Variants of a minibinder against microsomal glutathione S-transferase 3

The target is microsomal glutathione S-transferase 3 from leotiomyceta: MPHYALLSIPAMWLTALYPHGHAVGLIKSANNNKWDNANSKGSAWSATLQKSIPADVLARYERAEAAHRNGLENLTFFGLAVLCAEWAGVPETTVGVSAWSFVALRLVYNALYLNTTDRKKSFARSGVWGVGTLICLSLFVQAALQ

The starting binder is: WPPNLSPEEARERRELRRSLQRKFDKVGAAGLSFIHYVFENDVDDDDAEEAAEALQRFTARVF

This is the structural model for those sequences.
């Protein structure tokens, strides 16, 4: 059986990139198609946005960037979990179901992060993250106990 | 990998692995139920927080 679970790693990477593209698009639409690519993470750029962009648009931009950073932070842990499980000989069906379920949860996580302003919906977002983390932990445990 | 195991050690490892997998599945299902509860119902913030705390207590009891 091909190791289709390995393809989930680049798929996860793509899910992390989408929020950044969304964030850039929001700013360009609201900032007369202008984006400071050289210093887009600097405090001067943030201060400029606060002065020139409606507060609602800025809030959406900030959530999209947070989702992007969270995706990149989780990519390493997820990728290591999949690689360890594959190397340890965890059955490919188990690794595949686990890995692609994680990718699906990341899509839900991004949607909740981009649209969540309520405290109750932030709990749902944390729940999605928690389930995804459990998947990765399960893969590490299964690999260690092979 | 894996280490050189006796038949008894190998059986014990498989049983432990299966036991832990069942625990992960149980808590994962509870997590999905929690997400569904918050998303599909018109719950207020206090009810959502109470459900989250109940999930945390359930998780601690399973593990």
């Amino acid at each position: 059986m091909p190791h289709y679970a390995l393809l989930s790693i680049p798929a996860m990477w793509l899910t992390a990139l989408y929020p950044h593209g969304h964030a850039v698009g929001l700013i360009k639409s609201a900032n007369n198609n202008k984006w400071d690519n050289a210093n887009s993470k600097g405090s001067a750029w943030s201060a400029t946005l606060q002065k020139s962009i409606p507060a609602d648009v800025l809030a959406r931009y900030e959530r999209a960037e947070a989702a992007h950073r969270n995706g990149l932070e989780n990519l390493t842990f997820f990728g290591l979990a999949v690689l360890c499980a594959e190397w340890a000989g965890v059955p490919e069906t188990t690794v595949g179901v686990s890995a692609w379920s994680f990718v699906a949860l990341r899509l839900v996580y991004n949607a909740l992060y981009l649209n969540t302003t309520d405290r109750k919906k932030s709990f749902a977002r944390s729940g999605v993250w928690g389930v995804g983390t459990l998947i990765c932990l399960s893969l590490f445990v299964q690999a260690a106990l092979q | 990998w894996p280490p050189n195991l006796s038949p008894e050690e190998a059986r014990e490892r498989r049983e432990l692995r299966r036991s832990l997998q069942r625990k992960f599945d149980k808590v994962g299902a509870a997590g999905l139920s929690f997400i569904h509860y918050v998303f599909e119902n018109d719950v207020d913030d206090d009810d959502a927080e109470e459900a989250a705390e109940a999930l945390q207590r359930f998780t601690a009891r399973v593990f």

All structures and effects on binding described here are computed predictions, and none has been measured.

The first design carries Asp45Trp and is predicted to bind worse than the starting binder, our template. Asp45, in the binder's second helix, lies against target Arg119 and hydrogen-bonds to the backbone of target Lys120. With tryptophan there, the binder cannot be placed reliably. A large, greasy ring probably suits this charged stretch of the target poorly.

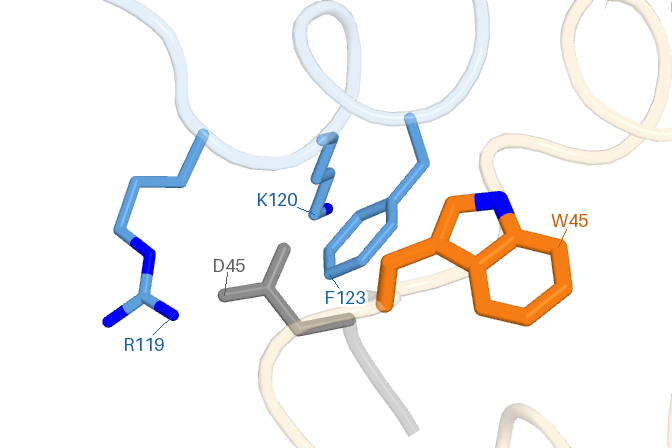
Asp45Trp, with the old side chain in gray, the new one in orange, and target Arg119, Lys120 and Phe123 in blue. Dashes in these pictures mark polar contacts in a single prediction; the discussion ignores those that don't recur across predictions.

For Asp45Arg, the computed verdict is neutral, and the template stays. The aspartate's contacts give way to a positive charge near target Arg119, while binder Trp1 loses target Ala143 and binder Ala48 loses target Lys120. These changes look unfavorable and do not explain the tie. Perhaps being polar matters more here than the sign of the charge.

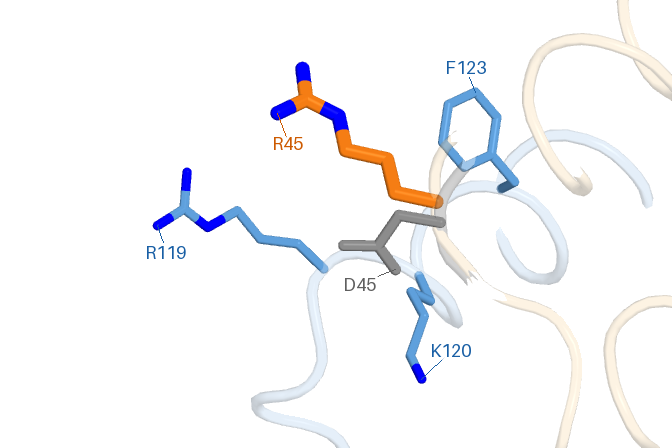
Asp45Arg beside target Arg119, Lys120 and Phe123.

Following Ile35Tyr, the target is expected to be bound less well than by the template. Ile35, in the binder's first helix, rests on target Gly127 and Val128, and the variant has no dependable binding position. Glycine lets a neighboring helix come very close, so there may be too little room for a tyrosine ring.

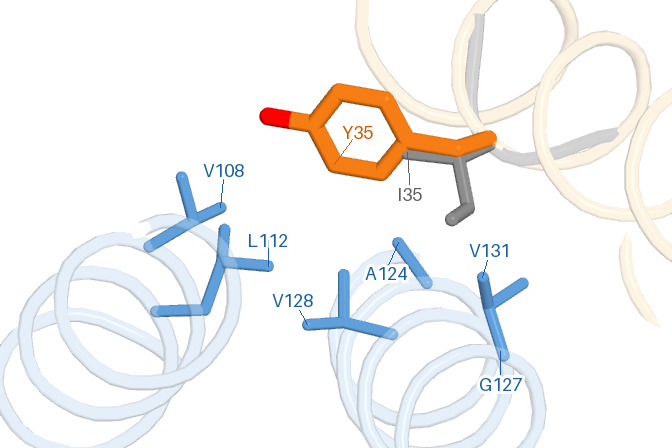
Ile35Tyr laid onto the template's pose, with target Ala124, Gly127, Val128 and Val131.

Gly31Trp is predicted to be neutral for binding and is not kept. Gly31, in the binder's first helix, only grazes target Val131, whereas the tryptophan reaches target Gly127, Gly130 and Leu134. Elsewhere, binder Trp1 loses target Ala143. There appears to be space for a large ring, but the added contact brings no clear benefit.

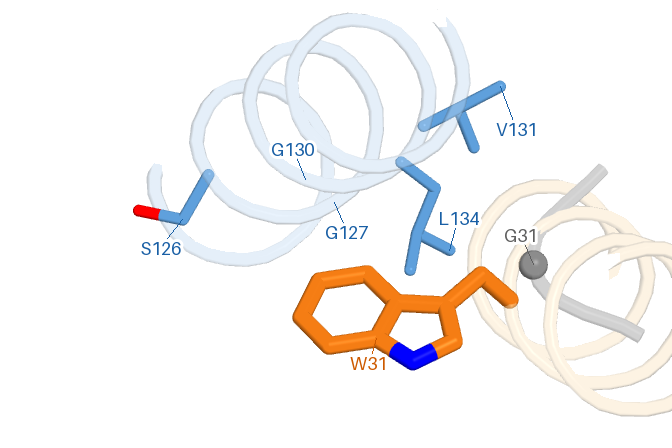
Gly31Trp with target Gly127, Gly130, Val131 and Leu134.

Pro2Thr and Ile35Glu together render the binder weaker in the prediction. Pro2, in the binder's opening loop, merely brushes target Gln146, and the variant yields no trustworthy complex. I suspect the cost of pressing a carboxylate against target Gly127 and Val128, where the isoleucine sits, though the two edits cannot be separated.

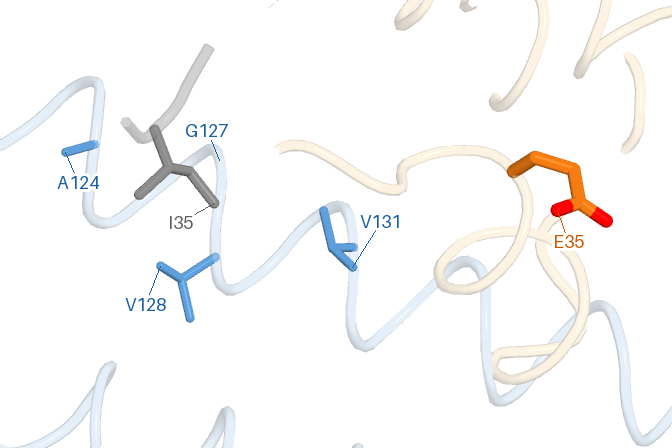
Ile35Glu laid onto the template's pose, near target Ala124, Gly127, Val128 and Val131.

Set against the template, Asp45Met has worse predicted binding. The aspartate's contacts with target Arg119 and Lys120 are replaced by no arrangement we can trust. Methionine is long and flexible like the tolerated arginine, but nonpolar like tryptophan, which suggests that hydrophobicity is more of a problem here than length.

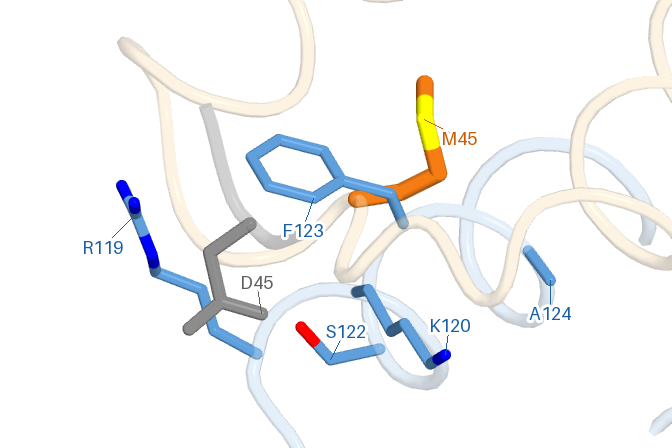
Asp45Met laid onto the template's pose, beside target Arg119, Lys120 and Phe123.

For Leu16Lys with Ile35Gln, the computed verdict is a loss. Both edits put polar groups on the binder's first helix, where Leu16 meets target Leu145 and Ile35 meets target Gly127 and Val128. The variant's placement is uncertain, and either edit could be responsible. Even uncharged glutamine is costly to bury without hydrogen-bond partners.

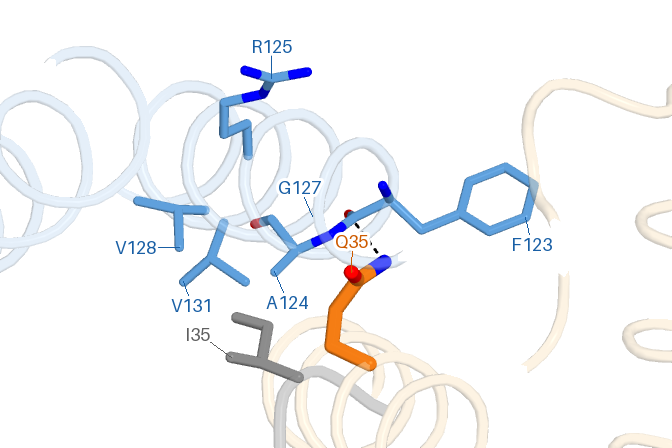
Ile35Gln with target Ala124, Gly127, Val128 and Val131.

After Trp1Pro and Glu15Arg, the target is expected to be held less well. The binder's terminal Trp1 lies against target Trp87, Ala88 and Ala143, while its Glu15, in the first helix, has no lasting contact with the target. No reliable complex emerges, so the contacts cannot tell us which edit does the damage.

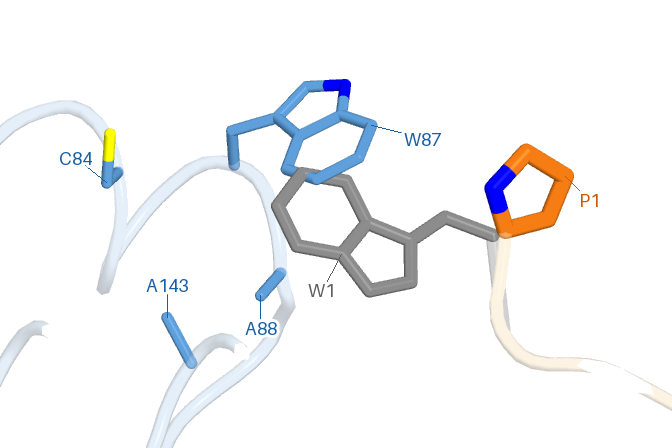
Trp1Pro near target Trp87, Ala88 and Ala143.

Leu16Ala with Leu20Lys is predicted to be detrimental to binding. These leucines sit a turn apart on the binder's first helix, covering target Leu145 and Val141 respectively, and the variant does not dock convincingly. Shortening one and charging the other plausibly breaks up a hydrophobic seam, although their shares are unknown.

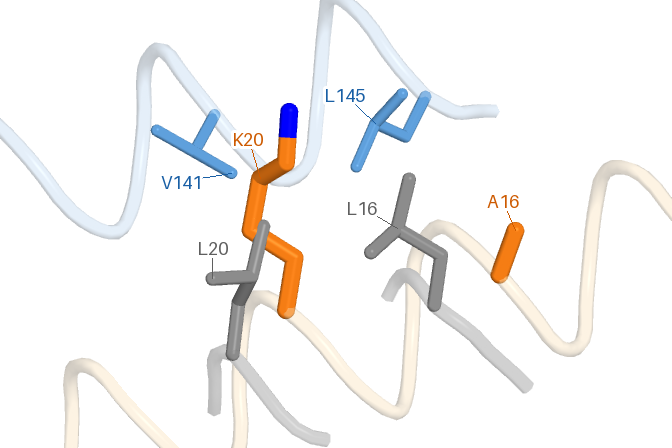
Leu16Ala and Leu20Lys laid onto the template's pose, with target Val141 and Leu145.

Arg17Glu lowers the binder's modelled affinity, so the starting sequence remains the template. Arg17, in the binder's first helix, lies along target Gln142 and Leu145 and hydrogen-bonds to the latter's backbone. With glutamate, the binding geometry is unresolved. The target helix ends here, and its exposed carbonyls should welcome a positive donor more than an acid.

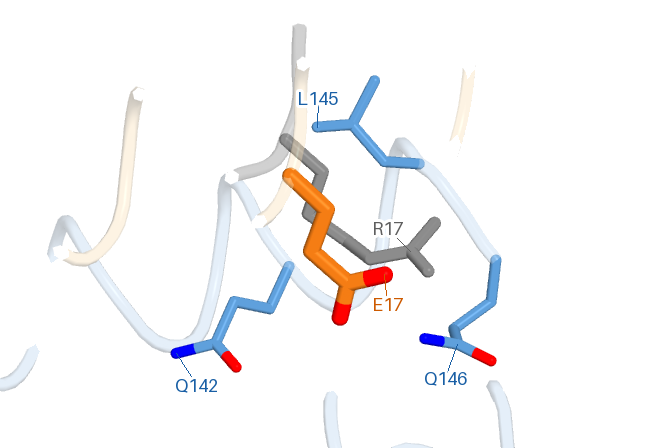
Arg17Glu beside target Gln142, Leu145 and Gln146.

The design with Trp1Pro and Phe39Leu is predicted to bind far better and becomes the template. Binder Pro1 still touches target Trp87 but gives up Ala88 and Ala143. In the binder's first helix, Phe39 contacts target Leu112, whereas its replacement meets target Ala124. The smaller leucine may let the helices seat together more snugly. Trp1Pro also appears in a losing design, which points toward Phe39Leu, but neither edit is tested alone and both go forward.

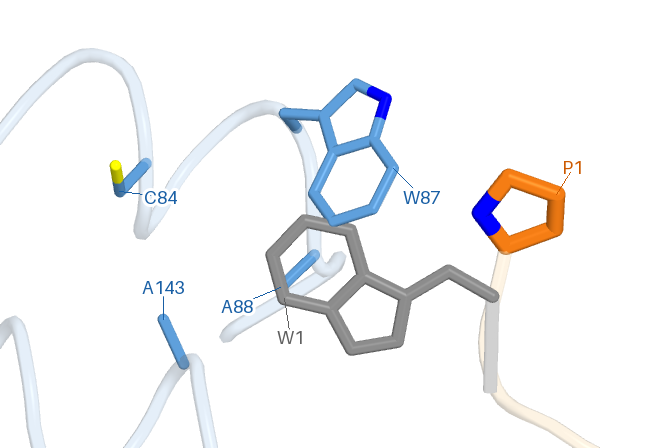
Trp1Pro with target Cys84, Trp87, Ala88 and Ala143.

For Arg17Lys with Gln21Leu, the computed verdict against this new template is a loss. The lysine stays against target Leu145 but trades the backbone hydrogen bond for one to target Gln146. A turn along the binder helix, Gln21 hydrogen-bonds to target Ser138 and Gln142, whereas leucine only leans on Gln142. Binder Val38 gains contact with target Lys120, apparently too little to offset the altered polar contacts, and either edit may be at fault.

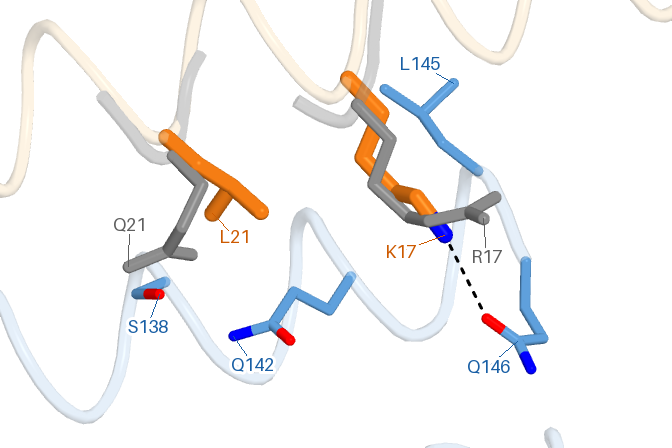
Arg17Lys and Gln21Leu with target Ser138, Gln142, Leu145 and Gln146.

Following Leu16Gly, the target is expected to be bound far less well. Binder Leu16 rests against target Leu145, and glycine keeps no stable contact at all. It also favors helix formation much less than leucine, so the edit probably costs both a hydrophobic contact and some order in the binder's first helix.

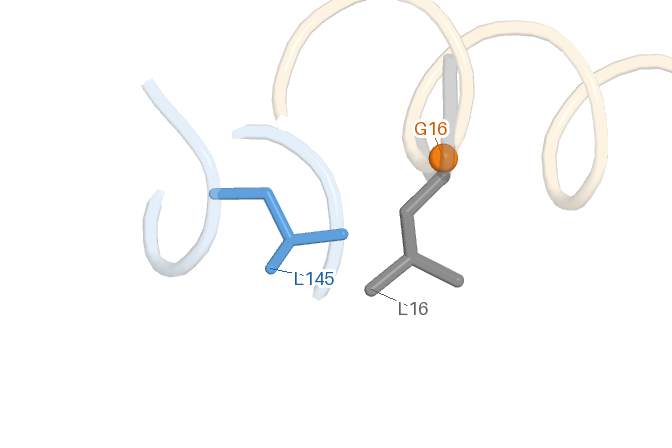
Leu16Gly opposite target Leu145.

Arg17Val is predicted to be severely detrimental to binding. The arginine both touches target Leu145 and bonds to its backbone, while the valine variant finds no credible position on the target. A short, branched side chain has neither the reach nor the donor groups, and as with glutamate, that may leave the end of the target helix unsecured.

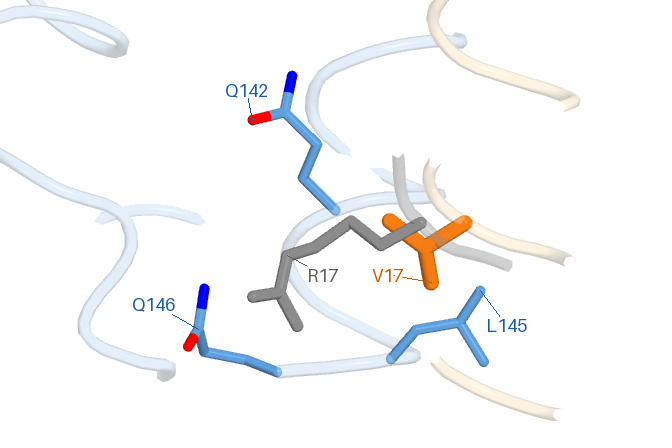
Arg17Val near target Gln142, Leu145 and Gln146.

Gly28Ile renders the binder stronger in the prediction and joins the template. Gly28, in the binder's first helix, scarcely reaches target Val131 and Leu134. Isoleucine settles against target Leu134 and Ile135, and binder Gln21 now also lies against target Gln142. The likely gain is that an aliphatic side chain fills a gap lined by similar ones.

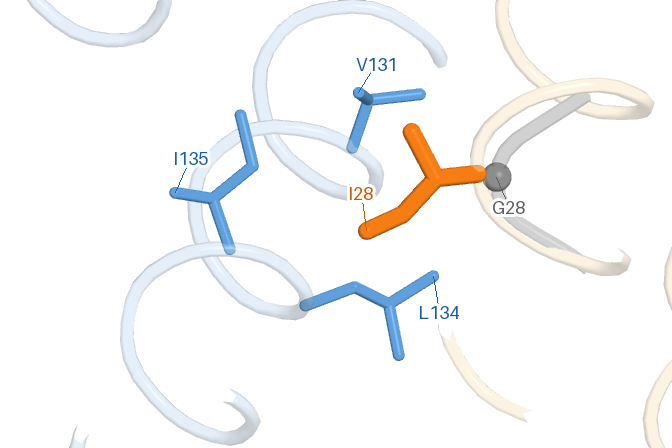
Gly28Ile with target Val131, Leu134 and Ile135.

Compared with that template, Ala52Phe has better predicted binding and is carried forward too. Ala52, in the binder's second helix, already touches target Phe123. Phenylalanine keeps that partner and extends to target Ser126, while binder Asp46 gains a salt bridge to target Arg119. Contact between the aromatic rings and the new ion pair may both contribute.

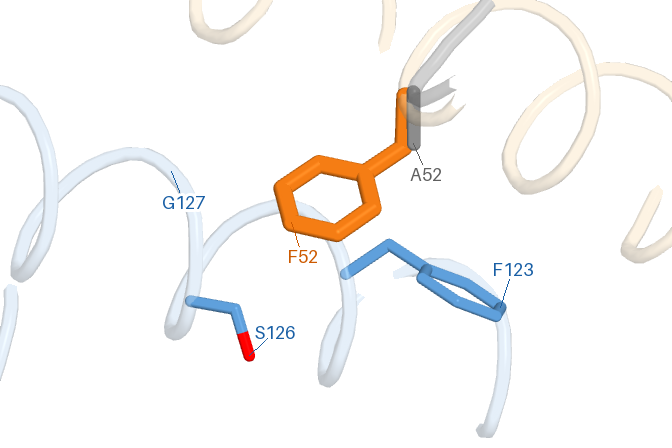
Ala52Phe beside target Phe123, Ser126 and Gly127.

For Ala48Ile, the computed verdict is a loss, and the alanine stays. Ala48, also in the binder's second helix, sits against target Lys120, and isoleucine adds target Phe123. However, binder Asp42 loses its salt bridge to target Lys120, binder Asp45 comes off target Arg119, and binder Phe34 leaves target Gly127. The extra bulk seems to act as a wedge where the fit is already close.

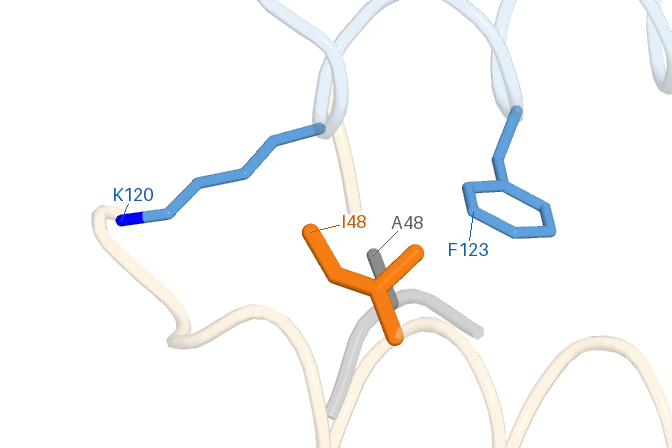
Ala48Ile with target Lys120 and Phe123.

The best design overall carries Trp1Pro, Gly28Ile, Phe39Leu and Ala52Phe, and is predicted to bind far better than the start. Its sequence is: PPPNLSPEEARERRELRRSLQRKFDKVIAAGLSFIHYVLENDVDDDDAEEAFEALQRFTARVF

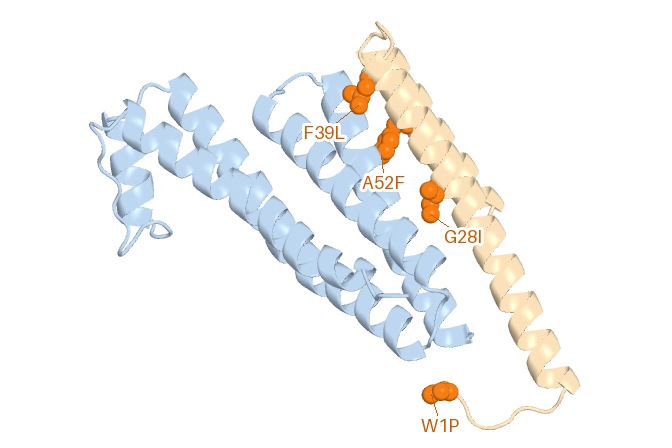
The whole final complex, with the target in pale blue, the binder in pale orange, and side chains that differ from the start as orange spheres.

The predictions favor a binder that lays a mostly hydrophobic face along the target helix from Phe123 to Leu145. Binder Leu16 and Leu20 cover target Leu145 and Val141, and binder Phe24, Val27 and Ile28 gather around target Leu134, with isoleucine preferred to glycine at 28. Binder Leu32, Phe34, Ile35, Val38 and Leu39 continue the strip over target Val131, Gly127 and Ala124. Aliphatic side chains look best at 35 and 39, although the case for Leu39 rests on a paired edit. An aromatic ring at binder position 52 suits target Phe123.

At the ends of this strip, the predictions favor polar groups. At one end, binder Arg17 bonds to the backbone of target Leu145, with binder Arg13 and Gln21 alongside. At the other, binder Asp42, Asp46 and Glu49 pair with target Lys120 and Arg119, while binder position 45 does best charged and position 48 small. The things to avoid in the binder are glycine at 16, acidic or short nonpolar residues at 17, tyrosine and probably other polar residues at 35, large hydrophobes at 45, and added bulk that pushes neighboring contacts apart.